Side-chain variation in an antibody Fv modelled against acylphosphatase

The target is an acylphosphatase from Bacillota, with the sequence: MERRKYLFKGRVQGVGFRFRCFSIANELKLTGFVKNEYDGSVSMEVQGEGMIIERMIEKLYQQPFIEIEQIHYHLLNIKENEKSFEIRY

The starting antibody Fv is: VH: QVQLVQSGAEVKKPGASVKVSCKASGYSLVFPLMHWVRQAPGQGLEWMGYINLLTGRAKYNEKFKGKATMTSDTSASTAYMELSSLRSDDTAVYYCARFVSRGLDDNDYWGQGTTVTVSS VL: DIVMTQSPSTLSASVGDRVTITCKASQSINDELAWYQQKPGKAPKLLISDADDLASGVPSRFSGSGSGTEFTLTISSLQPDDFATYFCQQYDDTPYTFGQGTKLEIK

Folding the sequences together gives this model.
């Protein structure tokens, strides 16, 4: 169980990326949130088993119209009692 | 551990084509982008583009559109780059690379380079 | 395209010297800048990412600084192994671009 903060750059805004994050995270039972950043990037906090988080990332690379060109993450402290994955604005 | 092994050196005549391969071992599908970078003799580095090894989709530096074609064989974990209509100024070392992805792996990985020499 | 301009193009220095190489971007690239070392006949090797983040296994005498348009690579006390060519690279926007290189030579 771990919590990761990702930053995605590339063709990631205006292409349904946050909805794909939401859909895939809920399918995989991951919790957290995703939001657009002013600079055209997308940030995401996601919590779950590391291997499952990595499967989410693999699925995101395969989505149509989305191109992740840069990806970075660092670990965060676990958020207790988080129940859902959300899109934040 | 990611390791990138490229095909061997090529000597070609102007107008010919060449196809360079880059086989990845220890490859992680979490960051499937394979970049191509060229270095002409005594010169700096030029980014040519990348290919997504999972989807086969490529993005090219506009300078190399029409010159370079990137393809992949995902089952063989191999990227390819074909250079067409070779000219003497295409003489260079061509590298494949996995750039750093912080948190996943803090190191970059480069192939050993493939020297393509175009001479009449 | 974002143009990366390094200075100097060639630098002569002695073992033990402190050296500084600069890289200037034609527009802001925030901190999306890497420094590479390349020795003859070898592929480049990453030294620093995100302007100041030392890559794994790179000696602490290497450091980076800067943001926006101006960036600096510093080697605090040169060692014999540090004589090589150094490149900066921006990855803020495609096409990704490299500086022209700085050749660090023994005096």
């Amino acid at each position: 169980m771990e919590r990761r903060k990702y930053l995605f750059k590339g063709r990631v805004q205006g292409v349904g990326f946050r909805f794909r994050c939401f859909s895939i995270a809920n399918e995989l039972k991951l919790t957290g949130f995703v939001k657009n950043e002013y600079d055209g990037s997308v940030s995401m906090e996601v919590q779950g088993e590391g291997m499952i988080i990595e499967r989410m990332i693999e699925k995101l690379y395969q989505q149509p119209f989305i191109e992740i060109e840069q990806i970075h993450y660092h670990l965060l402290n676990i958020k207790e009692n988080e129940k859902s994955f959300e899109i934040r604005y | 551990q990611v390791q990138l092994v490229q095909s061997g050196a090529e000597v070609k005549k102007p107008g010919a084509s060449v196809k360079v391969s880059c086989k990845a071992s220890g490859y992680s599908l979490v960051f499937p982008l394979m970049h191509w970078v060229r270095q002409a003799p005594g010169q700096g580095l030029e980014w040519m583009g990348y290919i997504n090894l999972l989807t086969g989709r490529a993005k090219y530096n506009e300078k190399f559109k029409g010159k370079a074609t990137m393809t992949s064989d995902t089952s063989a974990s191999t990227a390819y780059m074909e250079l067409s209509s070779l000219r003497s100024d295409d003489t260079a070392v061509y590298y494949c690379a996995r750039f750093v992805s912080r948190g996943l792996d803090d190191n970059d990985y480069w192939g050993q380079g493939t020297t393509v020499t175009v001479s009449s | 395209d974002i143009v990366m301009t390094q200075s100097p193009s060639t630098l002569s220095a002695s073992v033990g010297d402190r050296v500084t190489i600069t890289c200037k971007a034609s527009q802001s690239i925030n901190d999306e800048l890497a420094w590479y070392q390349q020795k003859p006949g070898k592929a480049p090797k990453l030294l620093i990412s995100d302007a100041d983040d030392l890559a794994s296994g790179v000696p602490s005498r290497f450091s980076g600084s800067g943001s926006g348009t101006e960036f600096t690579l510093t080697i605090s006390s040169l060692q014999p192994d540090d004589f090589a060519t150094y490149f900066c690279q921006q990855y803020d926007d495609t096409p990704y671009t490299f500086g022209q290189g700085t050749k660090l030579e023994i005096k």

The site spans a target helix bearing E54, I57, E58, Y61 and Q62, the following loop, and a strand running from E67 to Y73, with K9 on another strand. It mixes glutamates with aromatic and aliphatic surface, and the heavy chain makes most of the contacts. Numbering is sequential along each chain, and residues without a heavy-chain or light-chain label belong to the target. All structures and binding outcomes here come from prediction, not measurement. Each candidate is built on the current lead, initially the starting Fv, and compared with it.

1. Light-chain D92L replaces a CDR-L3 aspartate that forms a salt bridge with K9. In simulations of the complex, the variant is predicted to bind about as favorably as the current lead, which is retained. The leucine only grazes Q70, so the lost bridge appears to contribute little.

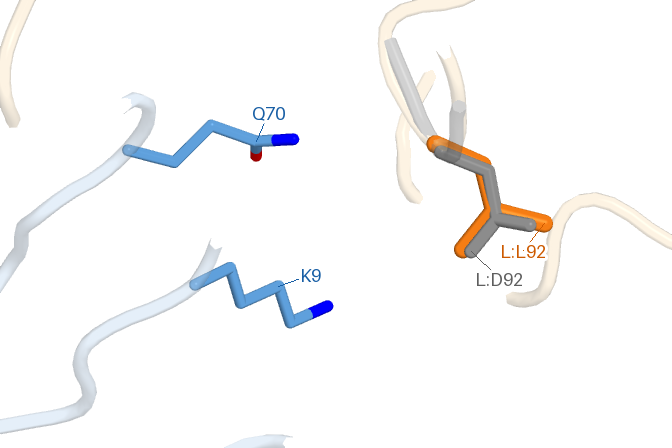
Light-chain D92L beside K9 and Q70, with the old side chain gray, the new one orange and target residues blue. Throughout, dashed lines are the polar contacts of just the one model drawn; the text goes by what most predictions agree on, which may be fewer bonds.

2. Heavy-chain V30F + light-chain T94K changes a valine resting on E54 and a threonine at the fringe of E69. Following these swaps, the Fv is predicted to bind about as strongly as before, and neither is kept. The phenylalanine lies against E58 and Q62, and the lysine pairs with E69. These gains may be offset as heavy-chain Y50 leaves E67 and heavy-chain R57 releases the I66 backbone.

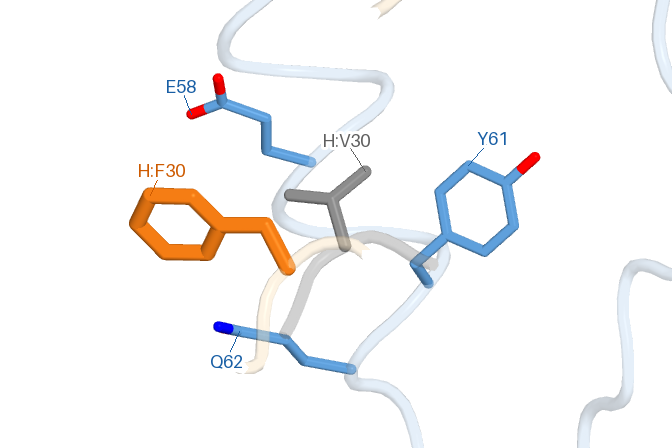
Heavy-chain V30F near E58, Y61 and Q62, with the old binder laid onto the new pose.

3. Heavy-chain L54K + G103L alters a CDR-H2 leucine touching Q62 and a CDR-H3 glycine whose backbone hydrogen-bonds to Y73. The predicted effect is a severe impairment, and the current lead stands. The complex cannot be placed reliably, so there are no new contacts to interpret. Adding charge at the first position or bulk at the second could be responsible.

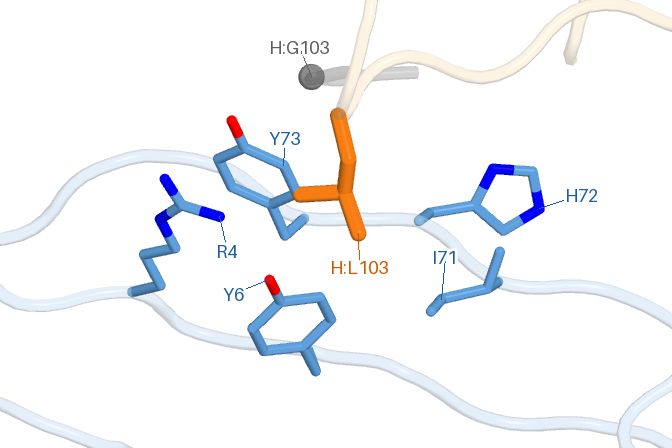
Heavy-chain G103L laid onto the earlier pose, among R4, Y6, I71, H72 and Y73.

4. Heavy-chain L33N puts an amide in place of a CDR-H1 leucine lying against Y61 and E69. The computed consequence is that binding holds, and the leucine stays. Asparagine hydrogen-bonds to the I68 backbone, and the heavy-chain R102 backbone gains a bond to H72. Heavy-chain Y50 moves its hydrogen bond from E69 to E67, which loses its salt bridge with heavy-chain R57. New polar contacts plausibly balance what is lost.

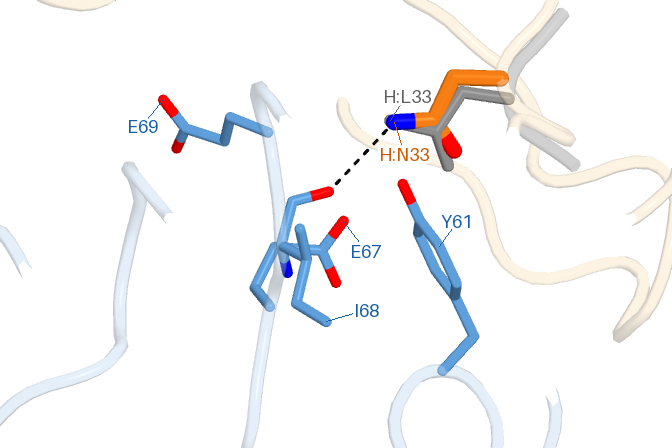
Heavy-chain L33N with Y61, E67, I68 and E69.

5. Heavy-chain R102Y + light-chain D92E changes an arginine bonded backbone to backbone with Y73 and lengthens the acid paired with K9. The combination seems inconsequential for modelled binding, and it is set aside. The tyrosine contacts E69 and I71 and bonds to the E69 backbone, while light-chain E32 gains a hydrogen bond to Q70. The new glutamate merely brushes Q70, again suggesting that this position need not bridge to K9.

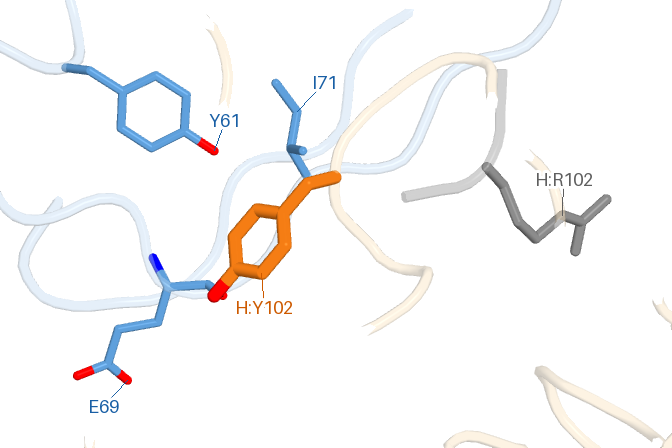
Heavy-chain R102Y near Y61, E69 and I71, with the old binder superposed on the new pose.

6. Heavy-chain R102Y alone replaces the same arginine opposite the Y73 backbone. Modelled in complex with the target, the variant is seemingly no different as a binder, and the current lead is unchanged. This time the ring settles on H72, and the bonds from heavy-chain positions 102 and 103 to Y73 disappear. Either ring packing compensates or those bonds are worth little.

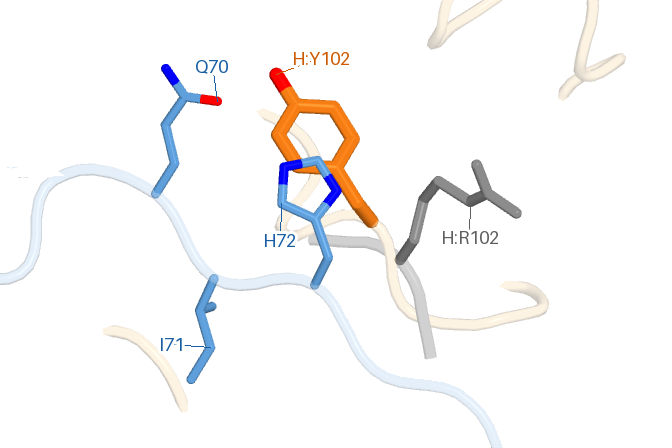
Heavy-chain R102Y with Q70, I71 and H72.

7. Heavy-chain V100R replaces a CDR-H3 valine that has no persistent target contact. In simulations, this candidate is predicted to bind far more favorably, and it becomes the current lead. The arginine itself only skims H72. Elsewhere, heavy-chain K59 gains a salt bridge to E67, the heavy-chain R102 backbone bonds to H72, and light-chain E32 bonds to Q70, while heavy-chain Y50 and R57 lose contacts with E67 and I66, respectively. Direct contact does not explain so large a gain; the arginine may reshape its loop or complement the acidic site from a distance.

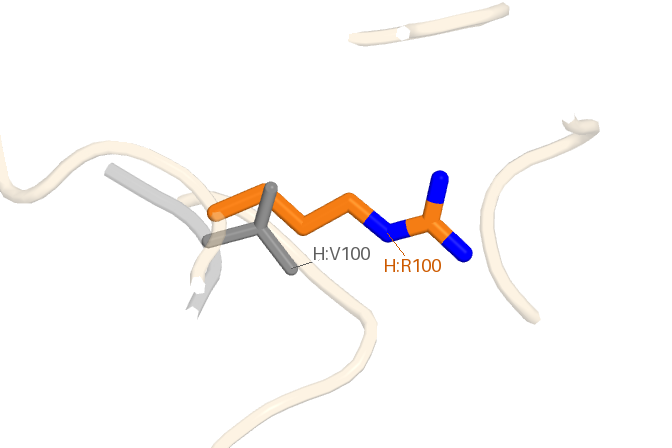
Heavy-chain V100R, with no target residue close enough to be drawn.

8. Heavy-chain S101V + light-chain E32L replaces a serine hydrogen-bonded to the I71 backbone and a glutamate that lies against K9, pairs with its charge and bonds to Q70. Following these swaps, the Fv is expected to bind more weakly, and both are dropped. Valine meets Y61, and leucine meets K9 and H72. The Fv shifts, gaining some contacts but pulling heavy-chain V30, F31 and P32 off E54, I71 and Y61. Nonpolar packing seems a poor substitute for the polar bonds, though neither swap is isolated.

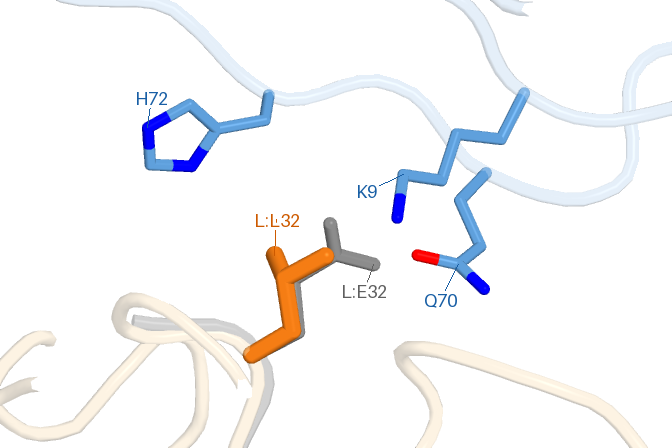
Light-chain E32L near K9, Q70 and H72, with the old binder laid onto the new pose.

9. Heavy-chain F31Y adds a hydroxyl to the CDR-H1 ring that rests on I71. The prediction is an improvement, and this candidate becomes the current lead. Tyrosine rests on I71 as phenylalanine does, with no new hydrogen bond to the target, so the contacts leave the gain unexplained.

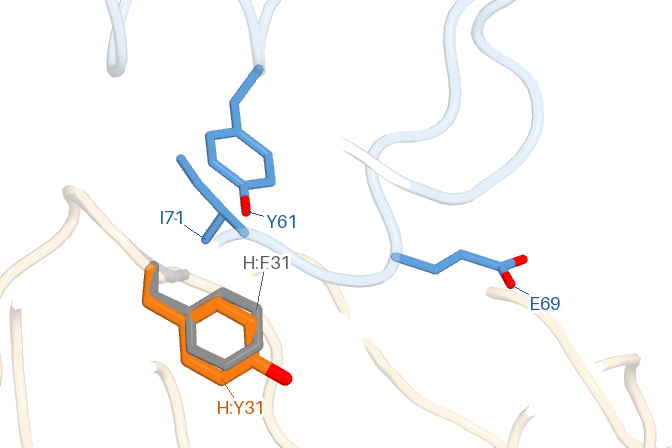
Heavy-chain F31Y with Y61, E69 and I71.

10. Heavy-chain Y50F + L54D changes a tyrosine that touches and hydrogen-bonds to E69, and a leucine now lying against E58 and Q62. The computed consequence is that binding worsens sharply, and the pair is rejected. No dependable arrangement of the complex emerges. Phenylalanine cannot make the hydroxyl's bond, and aspartate near E58 may be repelled, but this candidate cannot separate the two effects.

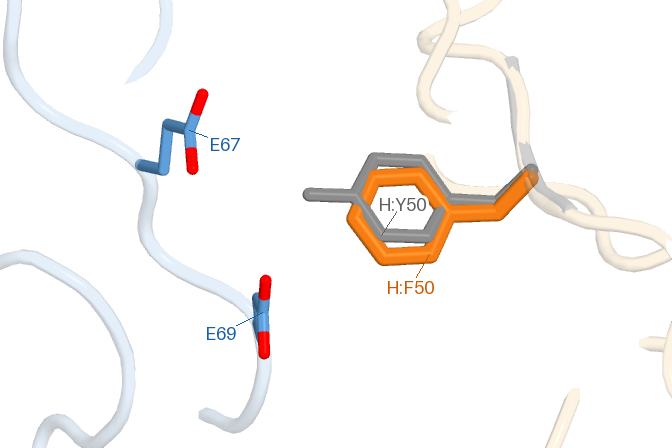
Heavy-chain Y50F laid onto the earlier pose, beside E67 and E69.

11. Heavy-chain T55D places an acid where a CDR-H2 threonine sits against Q62. In the current lead, this swap seems highly unfavorable to predicted binding, so threonine remains. The aspartate finds no lasting partner, the Fv moves, and light-chain E32 loses its packing against K9. A negative charge probably suits this loop poorly because the surface it faces is rich in glutamate.

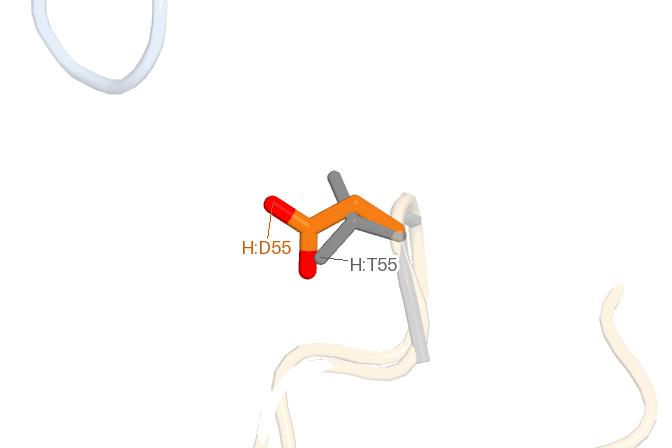
Heavy-chain T55D, with the old binder laid onto the new pose and no target residue near enough to draw.

12. Heavy-chain P32V replaces the CDR-H1 proline that lies against Y61. Modelled with the target, the variant is seemingly a much weaker binder and is not kept. Valine still touches Y61, so the contacts do not account for the loss. Proline restricts its own backbone, and it may hold the loop in a shape that a residue of similar size cannot maintain.

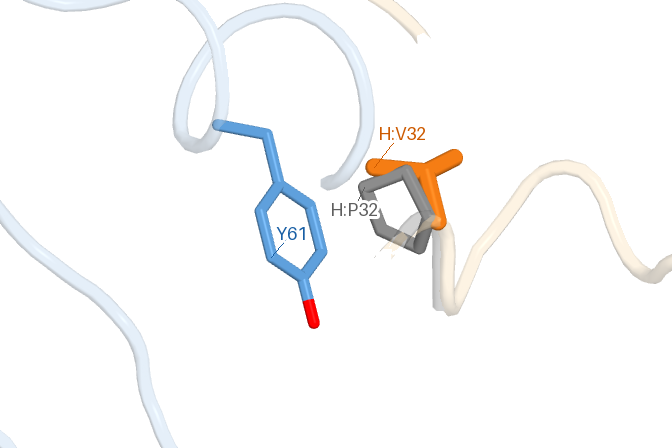
Heavy-chain P32V beside Y61.

13. Heavy-chain L29K + light-chain E32D changes a leucine that scarcely reaches E58 and shortens the glutamate engaging K9 and Q70. In simulations, the variant is predicted to bind more favorably, and both swaps enter the current lead. Lysine lies along E58 and forms a salt bridge with it, while aspartate keeps only the bridge to K9. Heavy-chain V30 and L104 gain packing against I57 and Y73, whereas heavy-chain L54 leaves Q62 and light-chain Y96 loses a bond to E69. The new charge pair is a plausible cause, but the credit belongs to the swaps jointly.

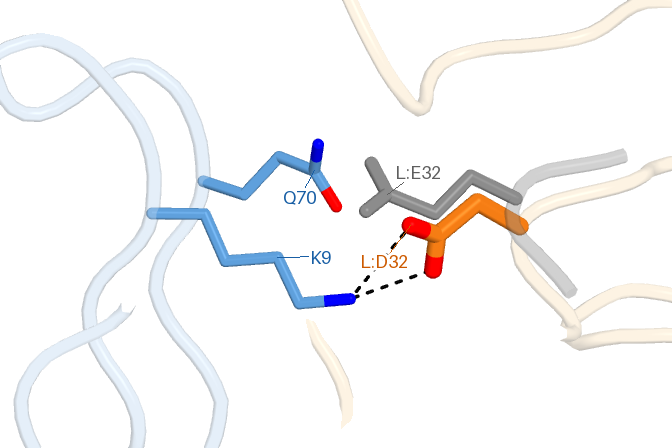
Light-chain E32D with K9 and Q70.

14. Heavy-chain Y50I replaces the tyrosine that both contacts and hydrogen-bonds to E69. Following this swap, predicted binding is about as strong as before, and tyrosine is retained. Isoleucine preserves the packing without the bond, and heavy-chain R57 comes to rest on E67. The hydroxyl thus appears dispensable, which points indirectly to heavy-chain L54D as the likelier liability in candidate 10.

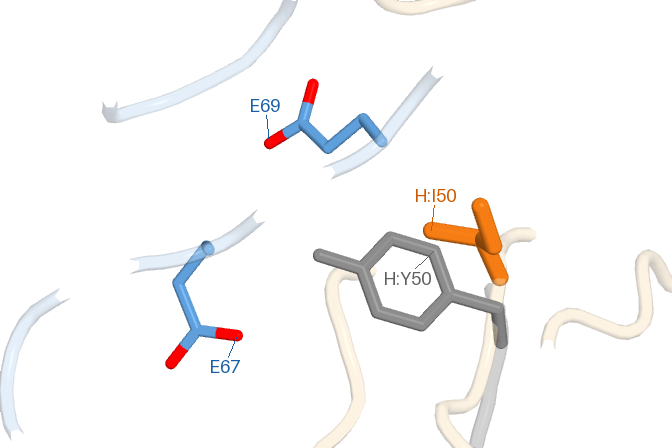
Heavy-chain Y50I with E67 and E69.

15. Heavy-chain P32F substitutes an aromatic ring for the proline against Y61. The forecast is a large impairment, and the current lead stands. Phenylalanine also reaches Y61, but the Fv is displaced and heavy-chain K29 loses both its packing and its salt bridge with E58. Since valine fares badly too, bulk alone is an unlikely explanation, and proline's backbone geometry probably matters.

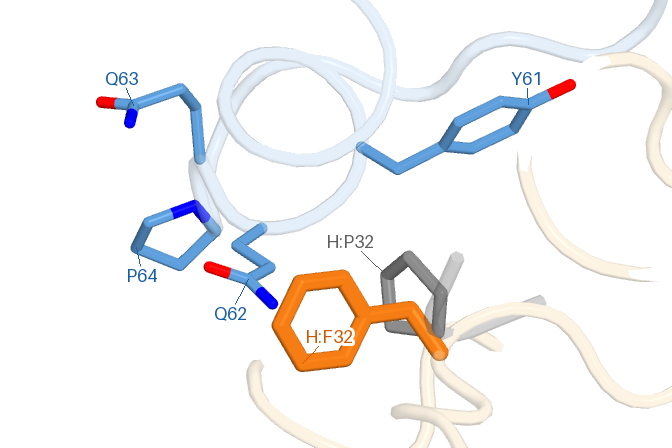
Heavy-chain P32F near Y61, Q62, Q63 and P64, with the old binder superposed on the new pose.

16. Heavy-chain R57G replaces a CDR-H2 arginine that hydrogen-bonds to the Q63 backbone. The modelled consequence is that binding worsens greatly, so arginine stays. Glycine makes no sustained contact, the pose changes, and the bridge between heavy-chain K29 and E58 breaks. The arginine likely anchors this edge of the interface, although lost positive charge and added flexibility may also contribute.

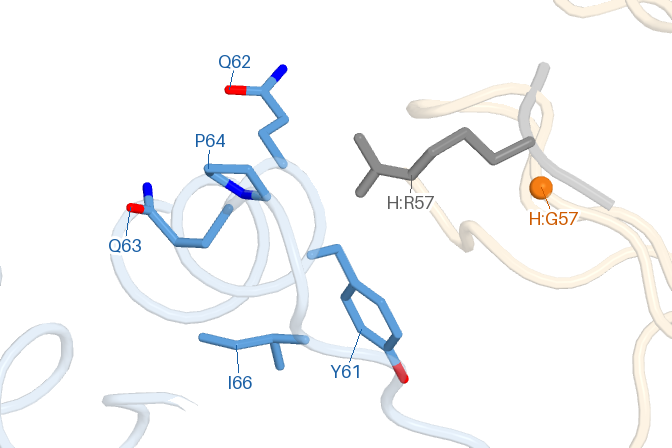
Heavy-chain R57G among Y61, Q62, Q63, P64 and I66.

17. Heavy-chain R100L exchanges the arginine that skims H72 for a neutral, branched side chain. The swap seems strongly unfavorable to modelled binding, and it is discarded. Leucine has no stable target contact, and the return of heavy-chain L54 to Q62 does not compensate. Both valine and leucine fall well short of arginine here, consistent with an indirect role for its charge or polarity.

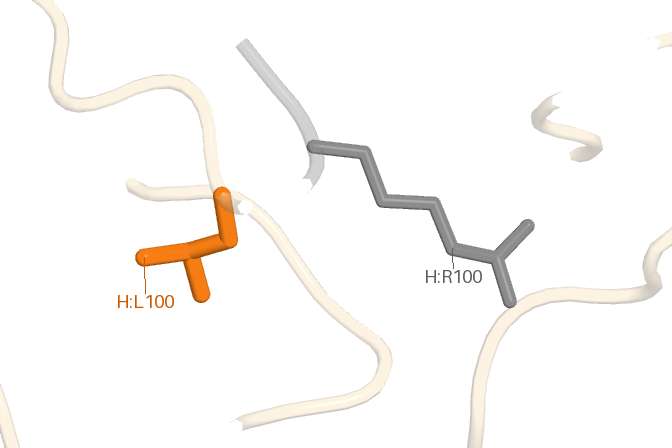
Heavy-chain R100L, with no target residue near enough to be shown.

The best design overall is candidate 13, which carries heavy-chain L29K + F31Y + V100R and light-chain E32D. It is predicted to bind far better than the starting Fv, and its interface is modelled with confidence.

Its sequence is: VH: QVQLVQSGAEVKKPGASVKVSCKASGYSKVYPLMHWVRQAPGQGLEWMGYINLLTGRAKYNEKFKGKATMTSDTSASTAYMELSSLRSDDTAVYYCARFRSRGLDDNDYWGQGTTVTVSS VL: DIVMTQSPSTLSASVGDRVTITCKASQSINDDLAWYQQKPGKAPKLLISDADDLASGVPSRFSGSGSGTEFTLTISSLQPDDFATYFCQQYDDTPYTFGQGTKLEIK

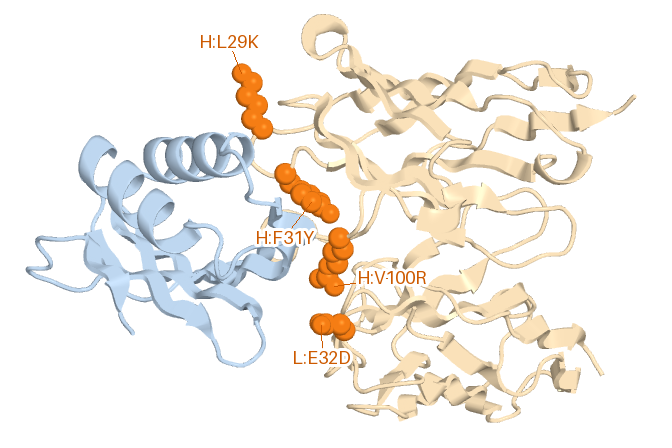
The whole final complex, with the target pale blue, the binder pale orange and side chains that differ from the start as orange spheres.

Against this target, the predictions favor positive charge around a core of packing on Y61 and I71. On the heavy chain, they favor arginine at 100 despite its slight contact, arginine at 57 for the Q63 backbone, proline at 32 against Y61, tyrosine at 31 over I71, and threonine at 55 beside Q62. Heavy-chain K29 and light-chain D32, favored as a pair, meet E58 and K9 with opposite charges. Heavy-chain K59 bridges E67 and E69, and heavy-chain N52 and S101 bond to the target backbone, though none of these is varied alone.

Heavy-chain positions 33, 50 and 102 and light-chain position 92 tolerate the single swaps tried, without predicted gain. The models argue against replacing heavy-chain P32, removing heavy-chain R57 or R100, or placing an acid at heavy-chain position 55. Less certainly, because the evidence comes from paired swaps, they also disfavor either charge at heavy-chain position 54, bulk at heavy-chain position 103, and nonpolar side chains at heavy-chain position 101 and light-chain position 32.